The target was a bacterial bleomycin resistance protein.

Target sequence: MNSANLSPAIPQLPSGDIEKTAQFMEQKLGFKVVAKMIEHGFLSVKRGSCEIHFWRTASETDAKNLGSQSSCYIRVENVENLFSEFKDRGVVFRYELTRQLWGMNEMQIDDPYLNAIRFGESFE

Starting minibinder sequence: MRKMKLTDKQIEDIIYNLKRGDLRFEVISVIKEAGTPEQYARAKRALEEGDFDEMREVLREVYQ

In silico complex, binder last:
């Protein structure tokens, strides 16, 4: 009996404007656009083994309402290097790299629709 | 052991994420370890009731 083999999960996050989200993920966070299907309201971006999908909501307001309740957590090796890169790209942080009480050296960026994207590396 | 103290800004960043329903397990877990049983109970109730003024006060008591 062969056990199933799972791949990393893919967050599926709301966007009010697929093009705007694609530009943000690519220019600010260094993701590569894998698929951008404006007419279907779909975006896939990838960086390393991290893949994220975005789906278009009925309105910009809906995207912000849903995004303000949505998040993903991305584990990082060498998070200090990523932080330096993000600073060089002009990223605006919700909070910059901080050693959090819960044992993660972590930063948070809110995307244009308030999705909380956290990048963290364990320091314990 | 007194490991970490939080600034007012760090507390507000925590409150911001708690309001959006995020990081609640992480925050409650650290309060359980660092605070008193009463502080832990207050924090749990504050989250259940959406009383973020009370949650801020608990964080100040435990980490400031």
């Amino acid at each position: 009996m062969n056990s199933a083999n799972l791949s990393p999960a893919i967050p599926q996050l709301p966007s009010g404007d697929i093009e705007k989200t694609a530009q943000f993920m690519e220019q600010k966070l260094g993701f590569k656009v894998v698929a951008k299907m404006i007419e279907h309201g779909f975006l896939s971006v990838k960086r390393g083994s991290c893949e994220i999908h975005f789906w278009r909501t009925a309105s910009e307001t809906d995207a912000k309402n849903l995004g303000s309740q949505s998040s993903c957590y991305i584990r990082v090796e060498n998070v200090e290097n990523l932080f330096s890169e993000f600073k060089d790209r002009g990223v605006v942080f919700r909070y910059e790299l901080t050693r959090q009480l819960w044992g993660m050296n972590e930063m948070q960026i809110d995307d244009p629709y308030l999705n909380a994207i956290r990048f963290g590396e364990s320091f314990e | 052991m007194r490991k970490m103290k939080l600034t007012d800004k760090q507390i507000e960043d925590i409150i911001y994420n708690l309001k959006r329903g995020d990081l609640r397990f992480e925050v409650i877990s650290v309060i359980k370890e660092a605070g008193t049983p009463e502080q832990y109970a207050r924090a749990k109730r504050a989250l259940e009731e959406g009383d973020f003024d009370e949650m801020r006060e608990v964080l100040r008591e435990v980490y400031q």

Every structure and binding outcome described here was computed, and none was measured.

The first step tried Y16W in helix 1 of the binder, where the tyrosine lay against the target's R94 and hydrogen-bonded to its D110. The calculation strongly disfavored the swap, and the starting design remained the current lead. The variant could not be placed reliably on the target. Tryptophan is bulkier and lacks tyrosine's hydroxyl, so it probably could not reproduce the bond to D110.

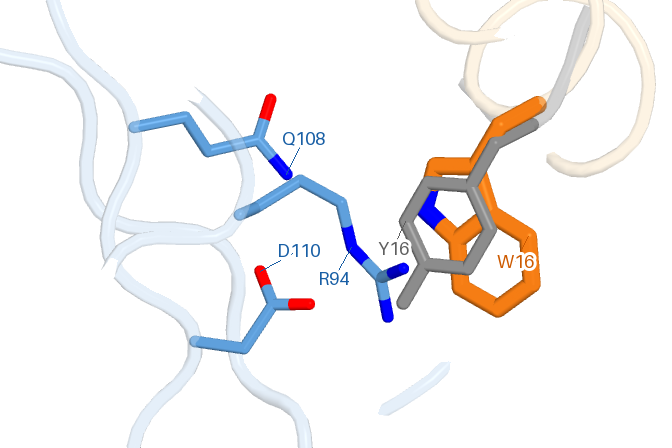
Y16W is shown beside target residues R94, Q108 and D110, with the old side chain gray, the new one orange and the target's residues blue. In every panel, a dashed line is a polar contact in that particular model; only those that persist from model to model count as bonds in the text.

Next came V30P in helix 2, where the valine rested on the target's L101. The predicted effect was positive, and this variant became the current lead. Proline rested on the same leucine, so the contacts alone did not explain the gain. Its rigid ring may have adjusted the local backbone while keeping a nonpolar surface against the target.

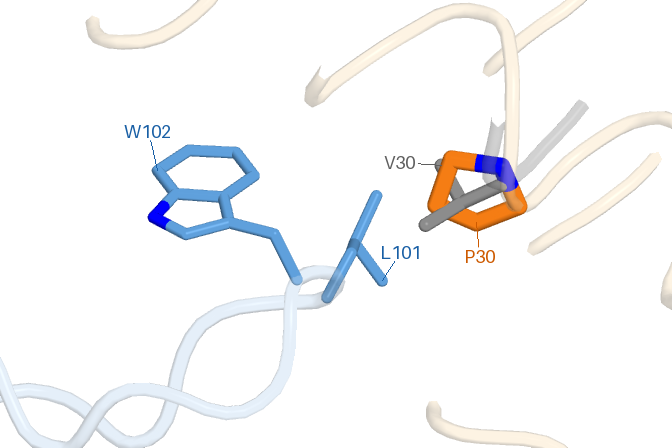
V30P is shown with target residues L101 and W102.

The swap L23I altered a binder loop, where leucine was tucked against the target's W102 and R118. It was predicted to be harmless but no help, and was not kept. Isoleucine, which branches closer to the backbone, only grazed those residues, suggesting that snug leucine packing was not essential here.

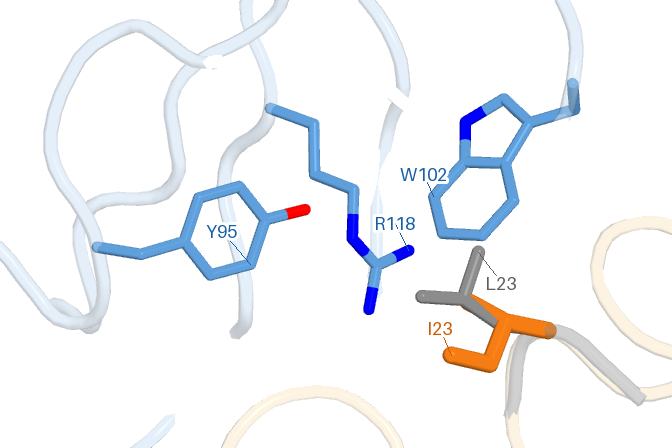
L23I is shown with target residues Y95, W102 and R118.

The following step combined I14M with L23A. In helix 1, I14 had only brushed the target's L101, while L23 leaned on its W102 and R118. The pair was expected to reduce affinity and was dropped. Methionine settled against L101 and W102, but alanine made no lasting contact. Emptying the space at position 23 may have cost more than methionine added, though neither swap was tested alone.

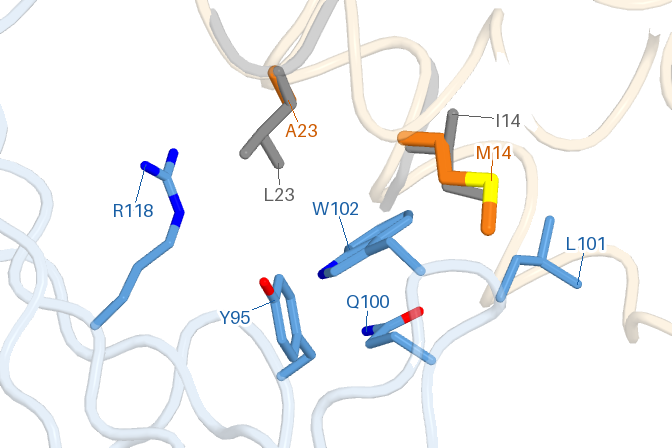
I14M and L23A appear with target residues Y95, Q100, L101, W102 and R118.

D13F and Y16W were then made together in helix 1. D13 had formed a salt bridge with the target's R94 and touched its Y95, while Y16 engaged R94 and D110. By the model, this variant was far less likely to bind than the current lead. No dependable complex emerged. Since Y16W had done the same by itself, the effect of replacing the aspartate's charge with an aromatic ring remained unknown.

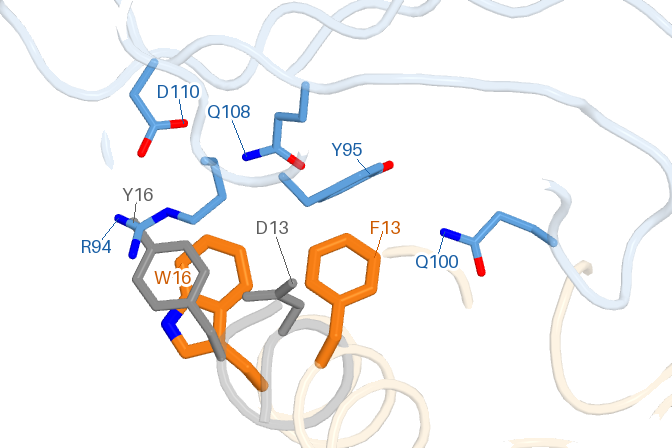
D13F and Y16W appear with target residues R94, Y95, Q100, Q108 and D110.

Y16F removed just the hydroxyl from the tyrosine that met the target's R94 and D110. The predicted effect was strongly negative, and the swap was discarded. Phenylalanine still lay against R94 but could not hydrogen-bond to D110. Elsewhere, binder Q10 gained contact with target T98, and binder D22 lost its hydrogen bond to target S71. The ring alone was apparently insufficient, pointing to the hydroxyl as an anchor.

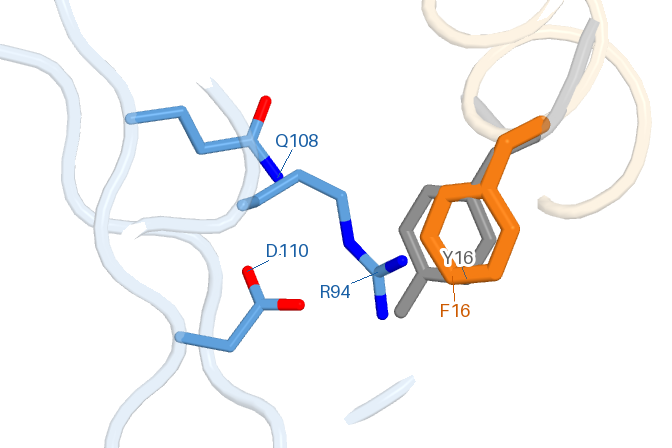
Y16F is shown with target residues R94, Q108 and D110.

In the binder's N-terminal loop, M4Q replaced a methionine that lay across the target's Q100 and L101. The calculation neither favored nor disfavored it, so the current lead stood. Glutamine found no steady partner, which suggested that the methionine's packing contributed little.

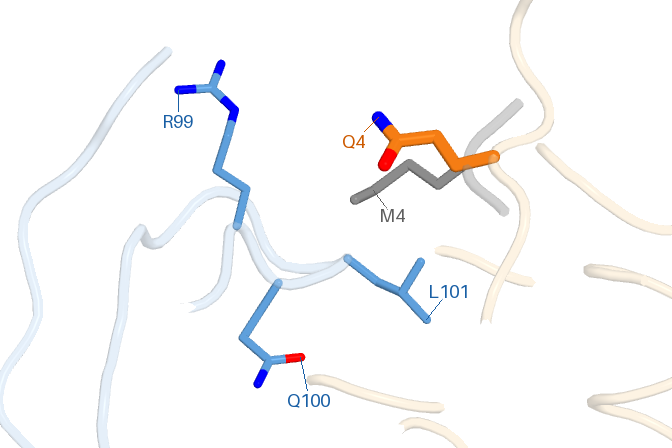
M4Q is shown with target residues R99, Q100 and L101.

Y16Q put a flexible amide in place of the tyrosine touching the target's R94 and D110. It was expected to reduce affinity sharply and was not adopted. Glutamine kept contact with R94, and binder V27 came to rest on target W102, but the bond to D110 was gone. Although glutamine can donate hydrogen bonds, it probably lacked the reach and rigidity to deliver one here.

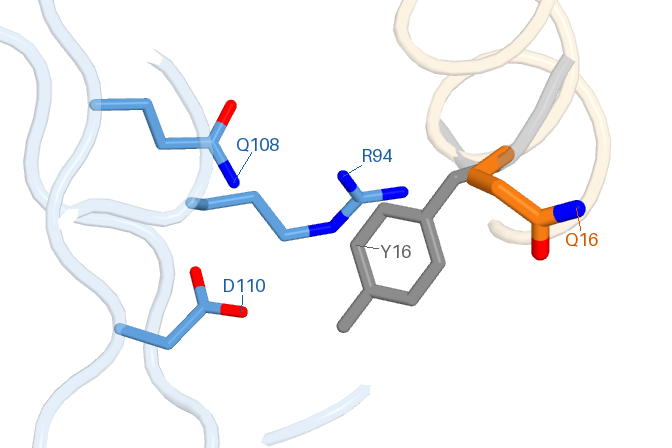
Y16Q is shown with target residues R94, Q108 and D110.

Another step paired D22E with V27E. From its loop, D22 had hydrogen-bonded to the target's S71 and formed a salt bridge with its R118, while V27 in helix 2 skimmed its W102. The combination was predicted to be very harmful and was set aside. No trustworthy bound arrangement was found. The longer acid at 22 or the new charge near a nonpolar ring could have been responsible, and this step could not separate them.

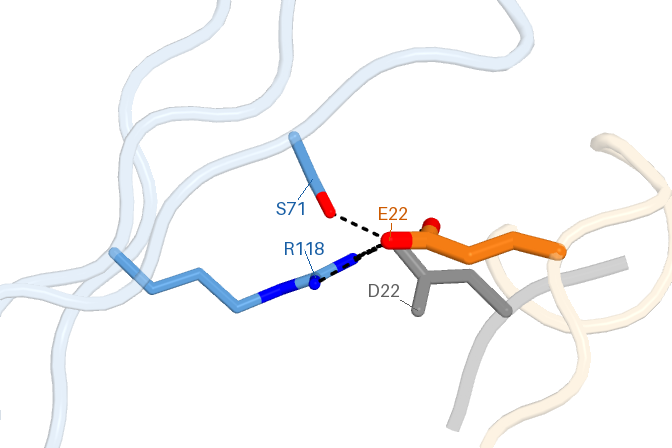
D22E is shown with target residues S71 and R118.

L6F enlarged a leucine in the N-terminal loop that touched the target's L101. The model made this variant less likely to bind, and leucine stayed. Phenylalanine reached both Q100 and L101 on the target, and binder I14 also closed in on L101. The contacts did not explain the loss, a reminder that more touching need not mean a better fit.

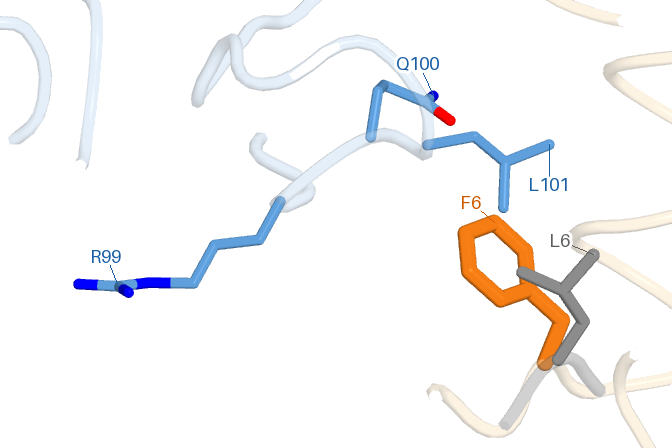
L6F is shown with target residues R99, Q100 and L101.

M1N and M4Q were tried together in the same loop. M1 had no stable contact, whereas M4 met the target's Q100 and L101. The predicted effect was neutral, and neither swap was carried forward. Asparagine remained unengaged, while this time glutamine touched L101 and hydrogen-bonded to the backbone of target R99. M4Q had fared much the same without those contacts, so this end of the binder seemed permissive.

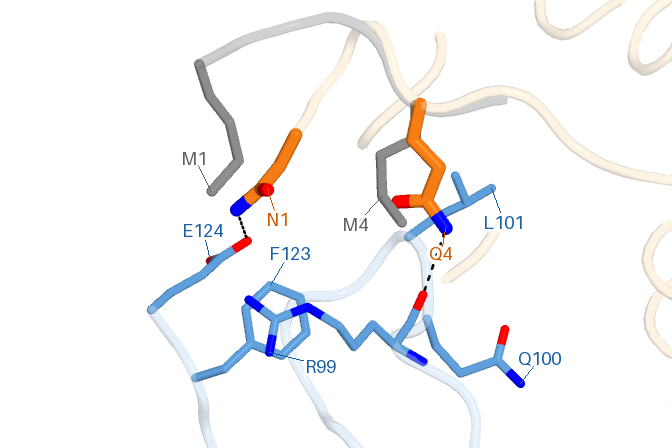
M4Q and M1N appear with target residues R99, Q100, L101, F123 and E124.

The next step joined Y16K to E26S. Y16 had contacted the target's R94 and D110, and E26 in helix 2 had lain along its W102. The calculation heavily disfavored the pair, leaving the current lead unchanged. The variant had no well-defined position on the target. Lysine might in principle pair with D110, but it would also bring positive charge close to R94. Losing the tyrosine was a plausible cause, although E26S may have contributed.

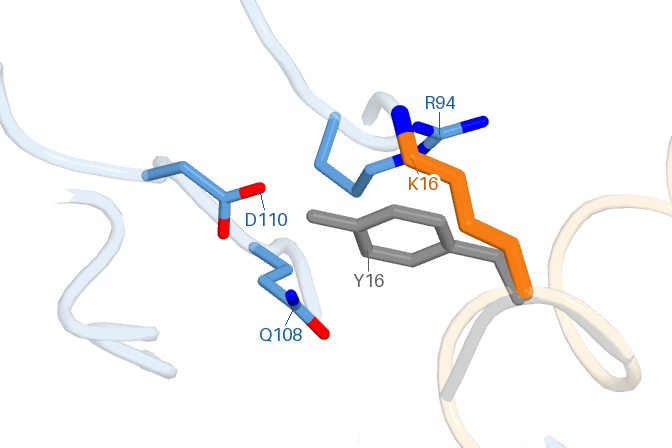
Y16K, laid onto the earlier design's pose, is shown with target residues R94, Q108 and D110.

D22E was then combined with Y63W. D22 had engaged the target's S71 and R118, and Y63 in helix 4 had rested on its L101. Together the swaps were expected to enhance affinity, and both joined V30P in the current lead. Glutamate kept the hydrogen bond and salt bridge, and tryptophan stayed on L101. Binder I14 gained packing against target W102, while binder R20 lost its bond to the backbone of target G67 and binder L23 parted from R118.

A broader ring over L101 or a small shift in seating may have helped, but neither swap could be credited alone. Because glutamate was accommodated at 22, V27E became the likelier cause of the earlier setback.

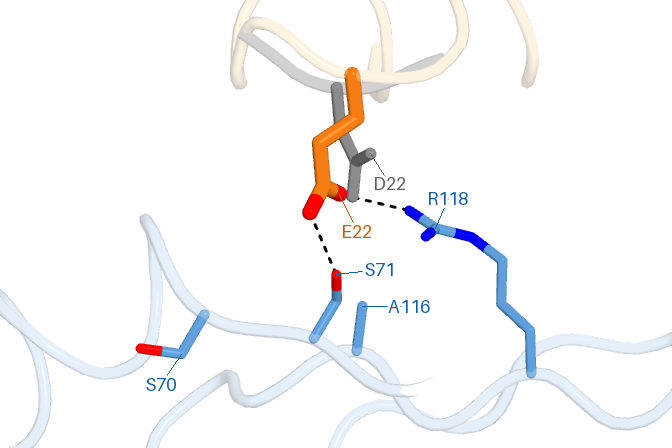
D22E is shown with target residues S70, S71, A116 and R118.

In helix 2, E26D and P30D replaced the residues lying against the target's W102 and L101, respectively. By the model, the variant was much less likely to bind, and it was not retained. Its placement on the target was uncertain. Aspartate is short and charged, with little nonpolar surface, so it probably suited this hydrophobic patch poorly at one or both positions.

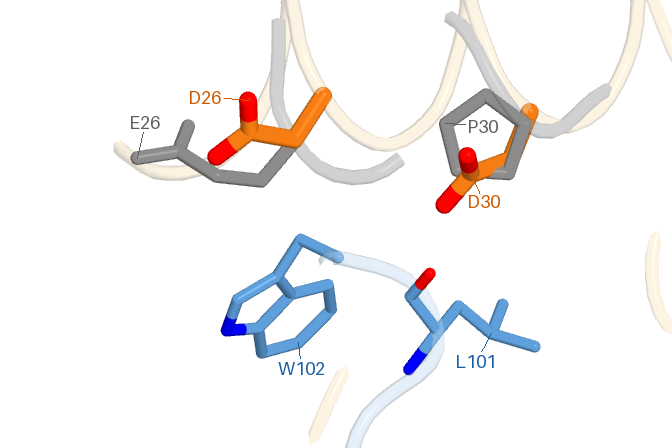
P30D and E26D appear with target residues L101 and W102.

K9D and N17D followed in helix 1. K9 had made only glancing contact with the target's R94, while N17 hydrogen-bonded to its Q108 and R118. The predicted effect was large and negative, so the current lead stood. No reliable complex was obtained. Aspartate resembles asparagine in shape but lacks its hydrogen-bond donor, which may have upset the polar network, though K9D could not be ruled out.

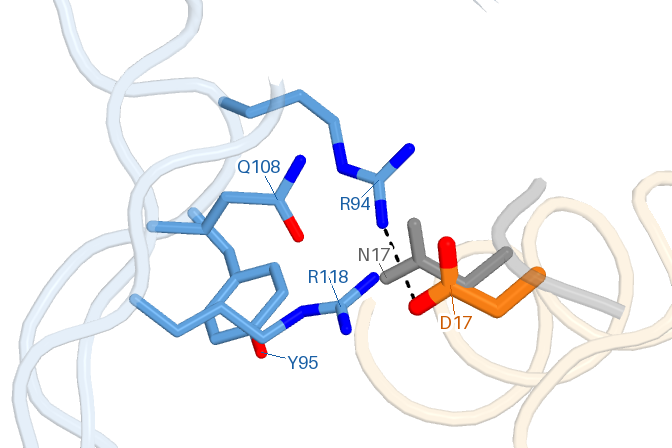
N17D is shown with target residues R94, Y95, Q108 and R118.

N17I, made alone, put a hydrocarbon side chain in place of the amide bonded to the target's Q108 and R118. It was predicted to be severely harmful and was discarded. The model could not settle on a bound structure. Isoleucine's side chain forms no hydrogen bonds, so this result, like the previous one, was consistent with a need for the neutral amide.

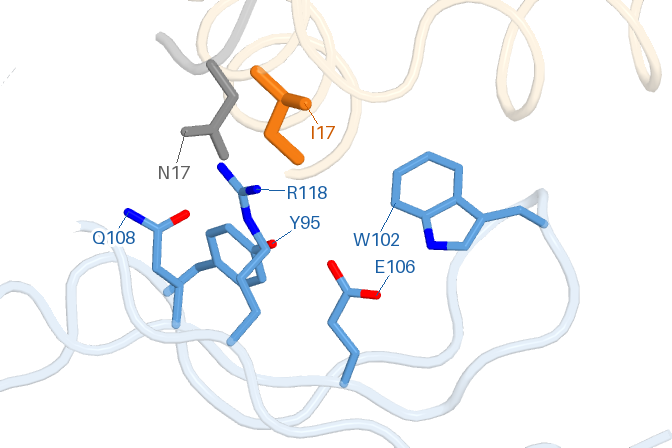
N17I is shown with target residues Y95, W102, E106, Q108 and R118.

L23K changed the loop leucine, which in the current lead leaned only on the target's W102. The calculation favored the swap, and it was carried forward. Lysine lay against W102 and R118 and formed a salt bridge with the target's E106. Its hydrocarbon stem apparently supplied leucine-like packing while its charged tip reached a partner unavailable to leucine, isoleucine or alanine. That attraction seemed to outweigh repulsion from the nearby R118.

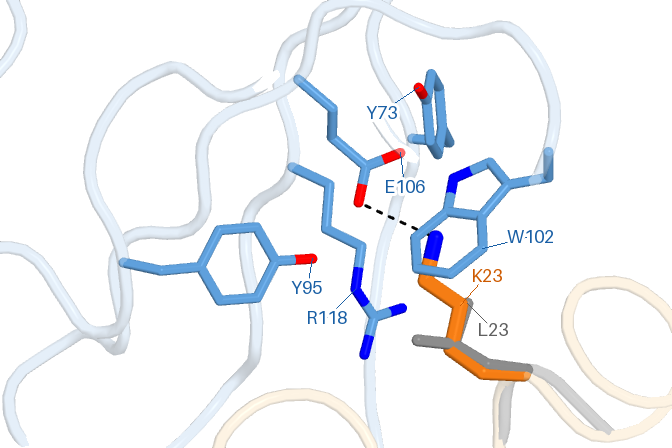
L23K is shown with target residues Y73, Y95, W102, E106 and R118.

R20E reversed a charge in helix 1. The arginine had hydrogen-bonded to the target's backbone at S68, S70 and L114, pressed against S68, and sat near the similarly charged R118. The swap was expected to reduce affinity greatly and was not kept. No convincing binding geometry remained. Although an acid might look attractive beside R118, glutamate is shorter and cannot donate hydrogen bonds to backbone carbonyls, which was probably the arginine's main role.

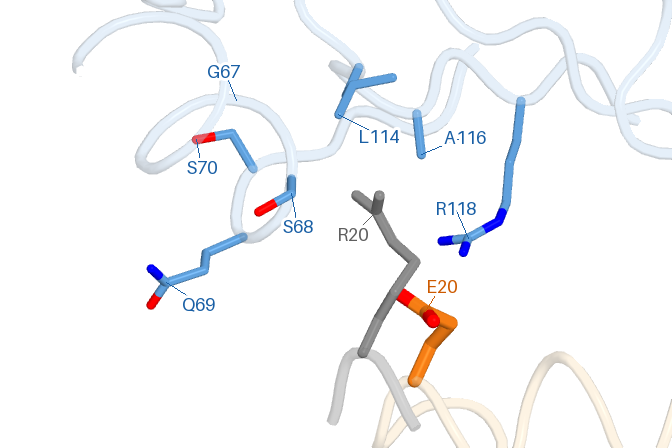
R20E is shown with target residues G67, S68, Q69, S70, L114, A116 and R118.

The best design overall carried V30P, D22E, Y63W and L23K, and by the model it was far more likely to bind than the starting design.

Final sequence: MRKMKLTDKQIEDIIYNLKRGEKRFEVISPIKEAGTPEQYARAKRALEEGDFDEMREVLREVWQ

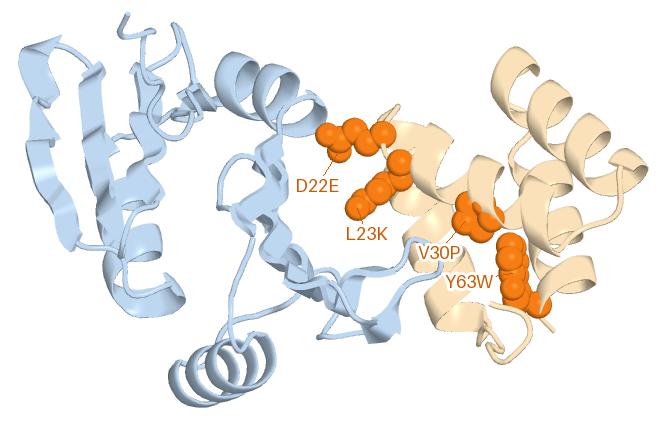
The whole final complex is shown with the target pale blue, the binder pale orange and the side chains that differ from the start as orange spheres.

Taken together, the predictions favored a binder with precise hydrogen bonding from helix 1: tyrosine at 16 to lie on the target's R94 and reach its D110, asparagine at 17 for its Q108 and R118, and arginine at 20 for its backbone. Every variant that altered one of these was strongly disfavored, even when only a hydroxyl was removed. In the adjoining loop, they favored complementary charges, with an acid at 22 facing the target's S71 and R118, and lysine at 23 stretching past its W102 to E106.

Around the target's L101 and W102, the favored design offered nonpolar surface, including proline at 30 and tryptophan at 63, the latter tested only alongside D22E. Binder positions 1 and 4 tolerated polar replacements. The predictions argued against phenylalanine at 6 and, less certainly because the swaps came in pairs, against alanine at 23, aspartate at 26, and new acids at 27 or 30 facing that hydrophobic patch.